The target was an O-acetyl-ADP-ribose deacetylase from Bacillota: MGEQGHEEPTGQAKITKAYNLPCRYVLHTVGPIVQGKLTEKHCALLRSCYLSCLELASAYGLESVAFCCISTGVFCFPNDKAAQIAVQTVQEYLEETPDSSVKNVIFNVFKNEDLQIYERILRS

The starting design was a 94-residue minibinder: MEKTIEELKNVAKKVKKEAGDDWTVEFDNFSVVGDNYVAAFEIQGKGEPPPDHAILYDKKNGIAVAVVAGRYSEETEKVTMVLLAEVAKVFESQ

Here is the predicted structure of the unmutated complex.
Amino acid sequence: MGEQGHEEPTGQAKITKAYNLPCRYVLHTVGPIVQGKLTEKHCALLRSCYLSCLELASAYGLESVAFCCISTGVFCFPNDKAAQIAVQTVQEYLEETPDSSVKNVIFNVFKNEDLQIYERILRS
Amino acid sequence: MEKTIEELKNVAKKVKKEAGDDWTVEFDNFSVVGDNYVAAFEIQGKGEPPPDHAILYDKKNGIAVAVVAGRYSEETEKVTMVLLAEVAKVFESQ
């Protein structure tokens, strides 16, 4: 399927409405794959994933969004750094974009390690 | 809470049955955060790493949103839409 697929570039997002059901949306994003050392470009691409999703959600008037952990696991982004970027990006977006429809962002993490990381970051 | 989790597990089974033998669909978690119901599922097509699916239902506005982080395919998007529809039905009935 190569380059002919409909995959979004890394760091970008796509939103799709359910046909004939305007109250149902799918946001799709492709996070960076870390091969070897984590670079600043990996971090910028991960930040772009969150920003792109938030911008699309606001464009469609969504008030709330839940995120999974982007690029962790088999994409090898270190968990602690990924969480820092996710929280910082969302917090900066909400502060800098008060006109956004997005008012609530939920980080849906299920592994205890990730939960401890997110809780520590959100407390500080 | 336990009944909702059982219904979501049944949704995963229903979506897998509709998507076919090449798919796995697994329920991961469910939580309530204010006026939002949130669930996560793992959906994997043949030969692909599983993308994570976070689904939120905004009870106040009646809006369901899925976030998929991972490799895109048209097949994965179609399965995600079926999953979102079924999860929304469960949450609307709460």

The binder's fourth strand paired, backbone to backbone, with the target stretch from Cys23 to Thr29. Its other strands covered target Ala66, Phe67, Ile106 and Asn108, while its second helix lay across target Thr16, Ala18, Arg24 and Val26. All structures and binding effects here came from computation, not experiment. Each step edited the best design so far, called the reference.

## Step 1: positions 36, 40 and 72

The edits were asparagine 36 to alanine, alanine 40 to leucine and tyrosine 72 to arginine. Asn36 had hydrogen-bonded to target Ser64 and touched Ile106, Ala40 had grazed target Asn108, and Tyr72 had met target Glu7, Lys14 and His28. Together, the edits weakened predicted binding and were dropped. Leu40 reached target Phe110, but Ala36 and Arg72 kept only faint contacts. Losing the aromatic ring may have mattered, though no edit was isolated.

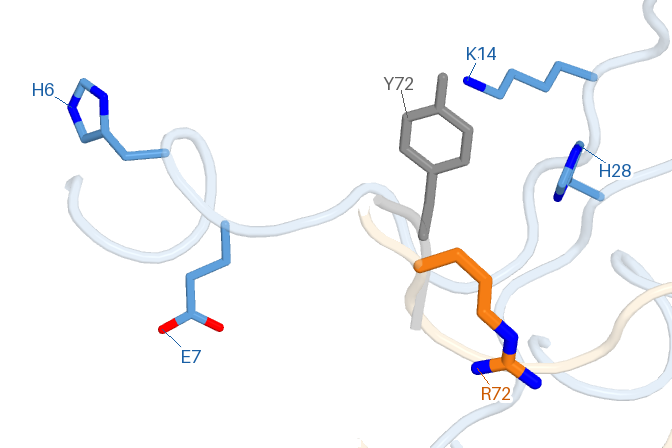
Tyrosine 72 to arginine near target Glu7, Lys14 and His28, with the old side chain gray, the new one orange and target residues blue. The close-ups each come from a single predicted structure, whose polar contacts are dashed; the text follows the consensus of the predictions, so the two can differ.

## Step 2: position 77

Glutamate 77 to serine replaced a helix residue that formed a salt bridge with target Lys14 and a hydrogen bond with Thr16. The variant was predicted to associate about as readily as the reference, which stayed. Ser77 made no lasting contact, suggesting that those polar links added little, as often happens where water competes.

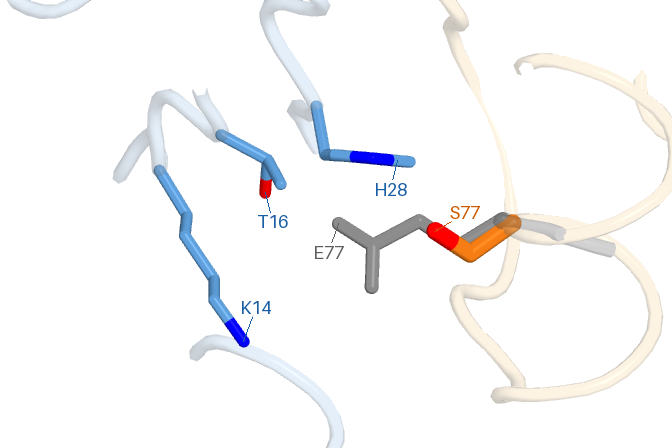
Glutamate 77 to serine beside target Lys14, Thr16 and His28.

## Step 3: position 62

Glycine 62 to lysine added a side chain where the fourth strand brushed target Cys23. Predicted affinity was essentially unaltered, and the edit was not kept. Lys62 also only brushed Cys23, probably leaving its charge in solvent.

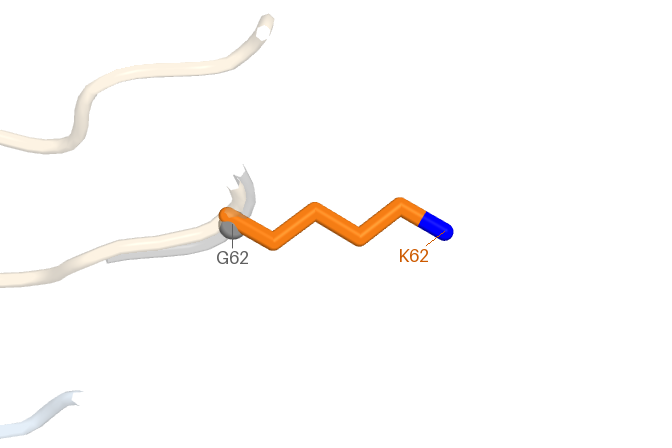
Glycine 62 to lysine, with no target residue close enough to draw.

## Step 4: position 63

Isoleucine 63 to arginine changed a strand residue resting on target Cys23 and Tyr25. Computed affinity held, and so did the reference. Arg63 kept Cys23 and hydrogen-bonded to the target's Gly61 backbone, while binder Leu84 picked up Tyr25, perhaps compensating.

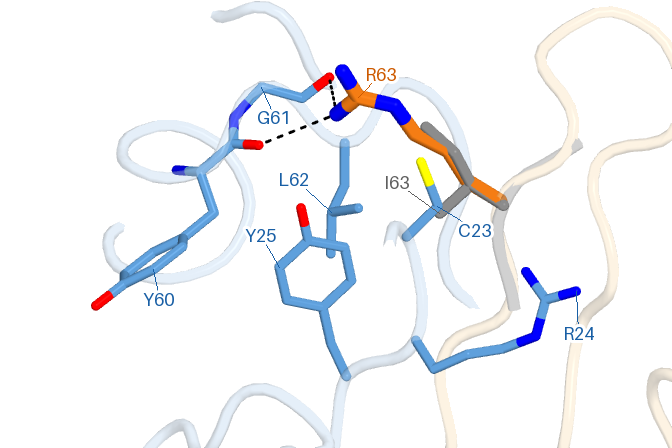
Isoleucine 63 to arginine near target Cys23, Tyr25 and Gly61.

## Step 5: positions 38, 40 and 66

This step combined valine 38 to methionine, alanine 40 to valine and alanine 66 to leucine. Val38 had sat against target Ala66, Ile106 and Asn108, Ala40 had grazed Asn108, and binder Ala66 had paired with the target backbone at Tyr25 and Leu27. The prediction showed a steep decline from the reference, which stood. No reliable bound arrangement emerged. Every new side chain was larger, so crowding was a plausible cause.

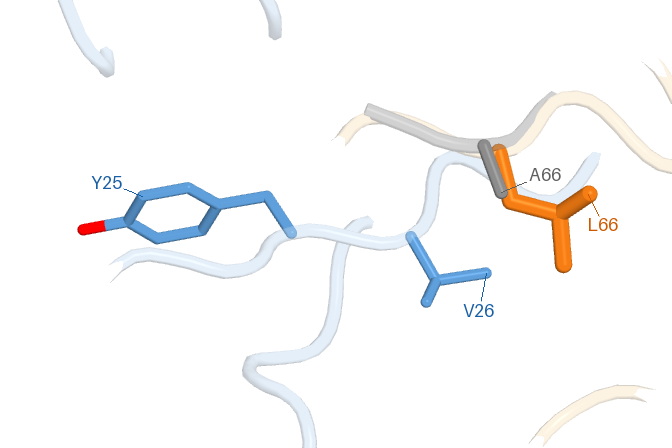
Alanine 66 to leucine beside target Tyr25 and Val26.

## Step 6: positions 28, 81 and 85

The edits were aspartate 28 to isoleucine, methionine 81 to threonine and alanine 85 to phenylalanine. Asp28 had skimmed target Phe110, Met81 had covered target Thr16, Ala18 and Val26, and Ala85 had no stable partner. The set greatly weakened predicted binding and was discarded. The binder could not be placed with confidence. Threonine, short and a poor helix former, may have failed to fill methionine's space, but the other edits could have contributed.

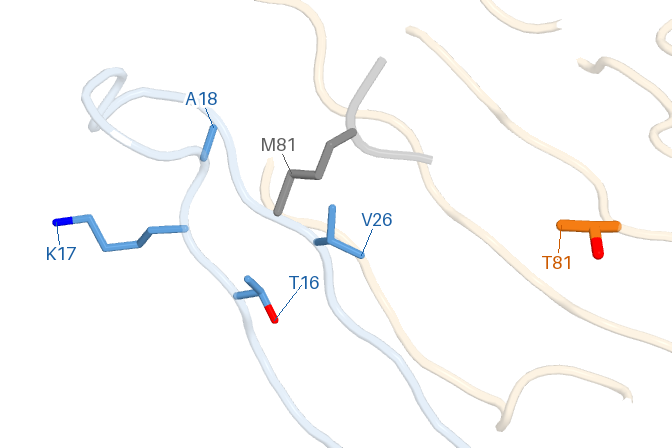
Methionine 81 to threonine, overlaid on the earlier pose, near target Thr16, Ala18 and Val26.

## Step 7: positions 29, 52 and 85

Asparagine 29 to aspartate came with aspartate 52 to leucine and alanine 85 to glycine. Asn29 had hydrogen-bonded to target Asn108, Asp52 had touched target Cys68, and Ala85 had lacked a partner. The variant was expected to associate about as readily as the reference, which remained. Asp29 lost the hydrogen bond, Leu52 added target Phe110, and Gly85 grazed target Arg24. Gains and losses may have cancelled.

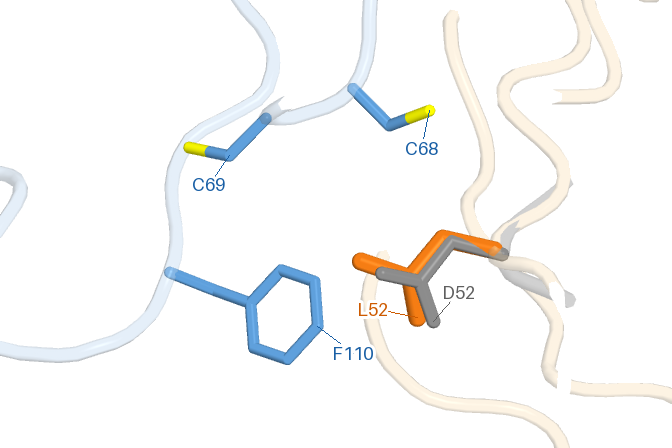
Aspartate 52 to leucine near target Cys68 and Phe110.

## Step 8: positions 28, 49 and 71

The edits were aspartate 28 to arginine, proline 49 to leucine and arginine 71 to glutamine. Asp28 and Pro49 had lightly touched target Phe110 and Val74, respectively, and Arg71 had formed a salt bridge with target Glu7. Predicted affinity improved, and this variant became the reference. Arg28 settled on target Phe110, as did binder Asn29 and Ala40, and Leu49 covered target Val74 and Phe75. Gln71 gave up the salt bridge. Burying more hydrophobic surface probably outweighed that loss, though the credit could not be divided.

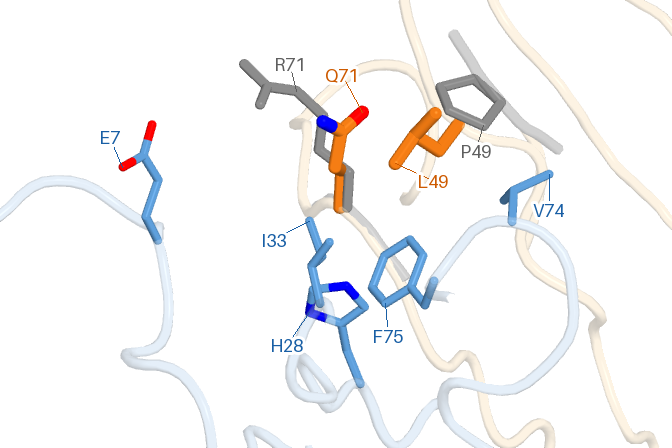
Proline 49 to leucine and arginine 71 to glutamine near target Glu7, His28, Val74 and Phe75.

## Step 9: positions 58, 61 and 70

This step made aspartate 58 to leucine, asparagine 61 to arginine and glycine 70 to glutamine. Asp58 had lain near the like-charged target Glu63, Asn61 had hydrogen-bonded to Glu63, and Gly70 had made backbone bonds with target His28 and Thr29. As a result of the edits, computed affinity fell sharply, and they were dropped. No trustworthy complex was obtained. The first two looked electrostatically reasonable, so a side chain at Gly70 disrupting the strand pairing was one possible explanation.

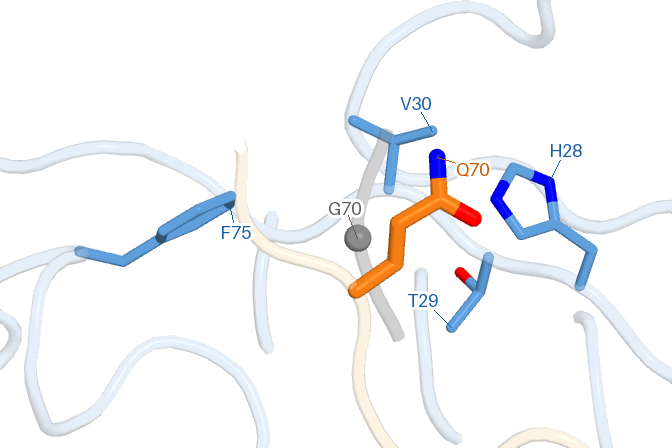
Glycine 70 to glutamine, overlaid on the earlier pose, near target His28, Thr29 and Phe75.

## Step 10: position 62

Glycine 62 to lysine was tried on the new reference, where Gly62 made a backbone hydrogen bond to target Arg24. The prediction showed no real departure from the reference, so glycine stayed. Lys62 merely brushed target Cys23, suggesting that the bond was dispensable.

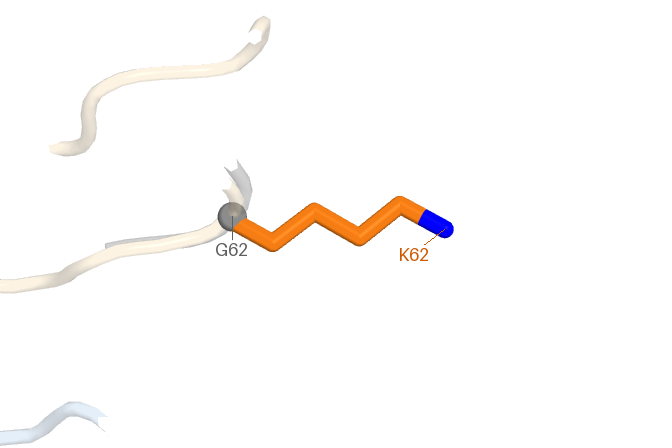
Glycine 62 to lysine, with no target residue within drawing range.

## Step 11: position 81

Methionine 81 to phenylalanine changed the helix residue covering target Thr16, Ala18 and Val26. This single edit severely weakened predicted binding and was rejected. No dependable binding geometry was found. A rigid ring probably could not fit where flexible methionine did. Together with step 6, this suggested that shape mattered here as well as hydrophobicity.

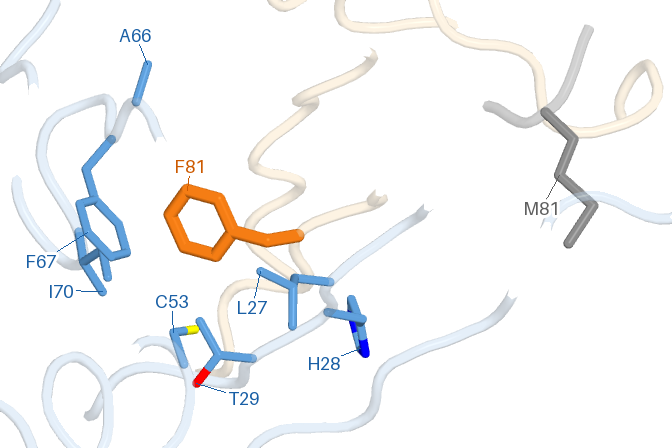
Methionine 81 to phenylalanine, overlaid on the earlier pose, with target Leu27, His28, Thr29 and Phe67.

## Step 12: position 52

Aspartate 52 to asparagine removed a charge lying against target Cys68 and Phe110. The variant was modelled to associate about as readily as the reference and was not adopted. Asn52 kept only Cys68, so neither the charge nor the Phe110 contact seemed essential.

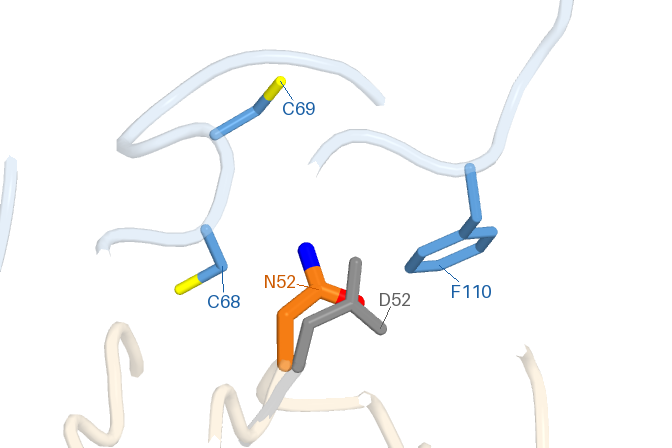
Aspartate 52 to asparagine near target Cys68 and Phe110.

## Step 13: positions 40, 62 and 71

The edits were alanine 40 to glycine, glycine 62 to lysine and glutamine 71 to proline. Ala40 had rested on target Phe110, Gly62 had bonded to target Arg24, and Gln71 had skimmed target His28. Predicted affinity improved, and all three entered the reference. Pro71 lay against target Phe75, while Gly40 and Lys62 made only glancing contacts. Since Lys62 alone had been neutral, likelier causes were proline stiffening the loop against an aromatic ring, or glycine making room.

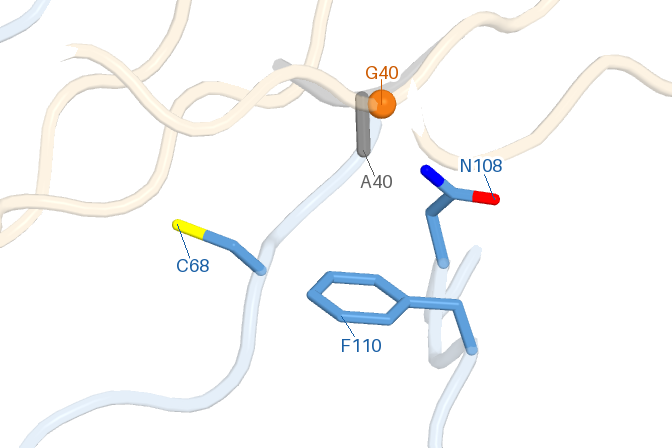
Alanine 40 to glycine near target Cys68, Asn108 and Phe110.

## Step 14: positions 28, 49 and 62

Arginine 28 to leucine came with leucine 49 to proline and lysine 62 to glycine. The old residues had touched target Phe110, Phe75 and, faintly, Cys23, respectively. Computed affinity held, leaving the reference in place. Each replacement kept the same partner, suggesting that position 28 supplied nonpolar surface more than charge.

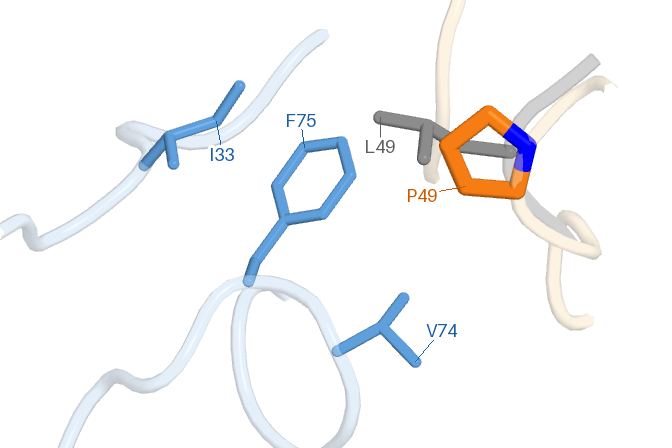
Leucine 49 to proline near target Ile33, Val74 and Phe75.

## Step 15: position 51

Proline 51 to leucine changed a third-strand residue with no persistent target contact. The prediction showed an improvement over the reference, and the edit was kept. Leu51 had no persistent contact either, and the links from binder Glu42 to target Phe110 and binder Glu77 to target Thr16 disappeared. The contacts did not explain the gain. Removing proline may have regularized the strand.

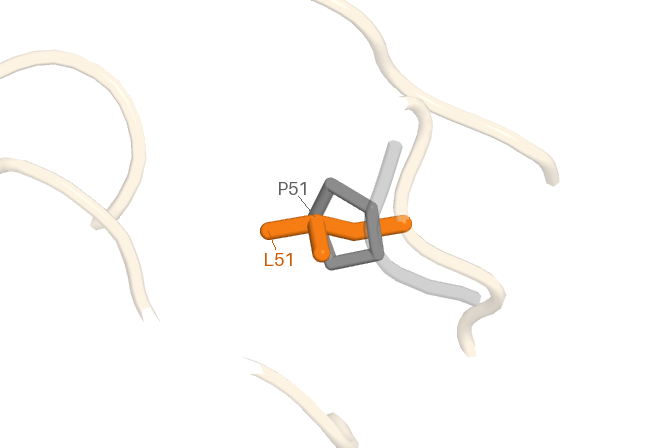
Proline 51 to leucine, with no target residue near enough to show.

## Step 16: positions 69, 82 and 85

The edits were alanine 69 to serine, valine 82 to glutamate and alanine 85 to leucine. Ala69 had touched target Ile70, while Val82 and Ala85 had grazed target Tyr19 and Arg24. The set left predicted binding about unchanged and was not kept. Ser69 retained Ile70, Glu82 hydrogen-bonded to Tyr19, and Leu85 reached target Tyr19, Leu21 and Arg24. Contacts lost at target Val74, Val109 and Phe110 may have offset these gains.

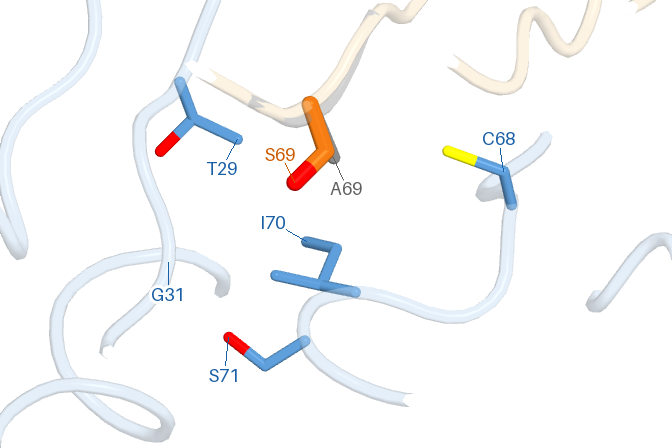
Alanine 69 to serine near target Thr29, Cys68 and Ile70.

## Step 17: positions 64, 65 and 72

This step combined alanine 64 to valine, valine 65 to threonine and tyrosine 72 to tryptophan. Ala64 had paired with the target backbone at Cys23 and Tyr25, Val65 had touched target Leu62, and Tyr72 had leaned on target His28. The variant was predicted to associate about as readily as the reference, which stayed. Those contacts survived, and Trp72 added target Lys14, though a few others lapsed. Valine and threonine both suit strands, which probably preserved the pairing.

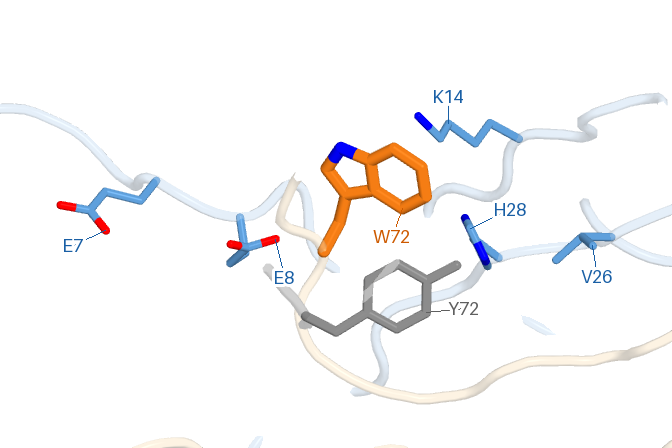
Tyrosine 72 to tryptophan near target Lys14, Val26 and His28.

## Step 18: positions 49, 72 and 82

The edits were leucine 49 to proline, tyrosine 72 to phenylalanine and valine 82 to lysine. Leu49 had covered target Val74 and Phe75, Tyr72 had met target His28, and Val82 had grazed target Tyr19. Predicted affinity was essentially unaltered, and the reference remained. Pro49 and Lys82 lost touch with the target, while Phe72 kept His28, implying that the tyrosine hydroxyl was expendable.

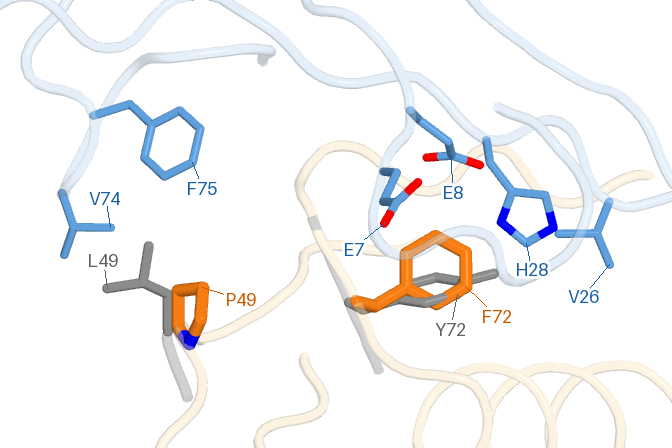
Tyrosine 72 to phenylalanine and leucine 49 to proline near target His28, Val74 and Phe75.

## Step 19: position 69

Alanine 69 to serine was tried alone, at the strand position touching target Ile70. Computed affinity held, so alanine stayed. Ser69 kept that contact, probably because it is similarly small, although a few contacts elsewhere faded.

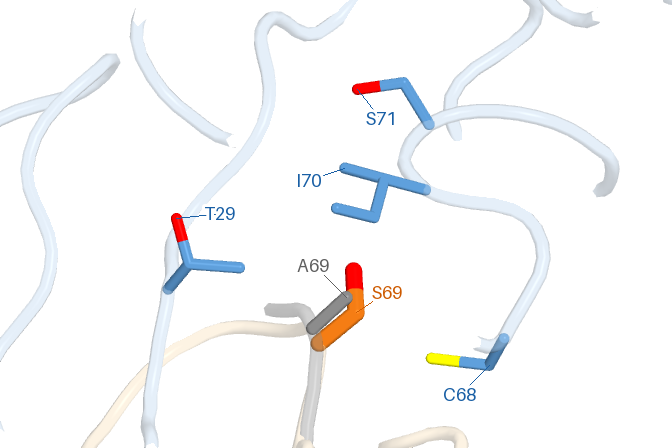
Alanine 69 to serine beside target Thr29, Ile70 and Ser71.

## The resulting design

The best design came from step 15. It carried Arg28, Gly40, Leu49, Leu51, Lys62 and Pro71, and was predicted to bind far better than the start, with a confidently modelled interface: MEKTIEELKNVAKKVKKEAGDDWTVEFRNFSVVGDNYVAGFEIQGKGELPLDHAILYDKKNKIAVAVVAGPYSEETEKVTMVLLAEVAKVFESQ

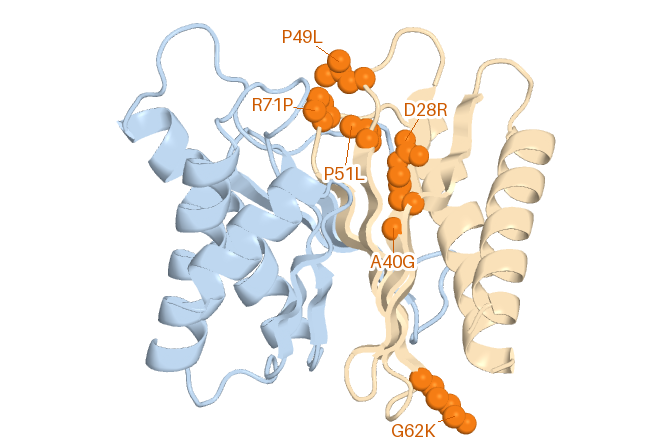
The final complex, with the target pale blue, the binder pale orange and side chains differing from the start as orange spheres.

The predictions favored a binder whose residues 64, 66, 68 and 70 paired with the target backbone from Cys23 to Thr29, with small or medium hydrophobic side chains at 38, 54, 56 and 67 covering the surface around target Ala66 and Phe67. They favored flexible methionine at 81 and an aromatic ring at 72 against target His28. The improving combinations put nonpolar surface against target Phe110, Val74 and Phe75 through positions 28, 49 and 71, although Leu49 proved replaceable. Leucine was preferred to proline at 51, while the salt bridges from 71 and 77 appeared dispensable.

The clearest thing to avoid was phenylalanine at 81. Threonine there, added bulk at 38, 40 and 66, and a side chain at 70 also deserved caution, though each was tested only alongside other edits.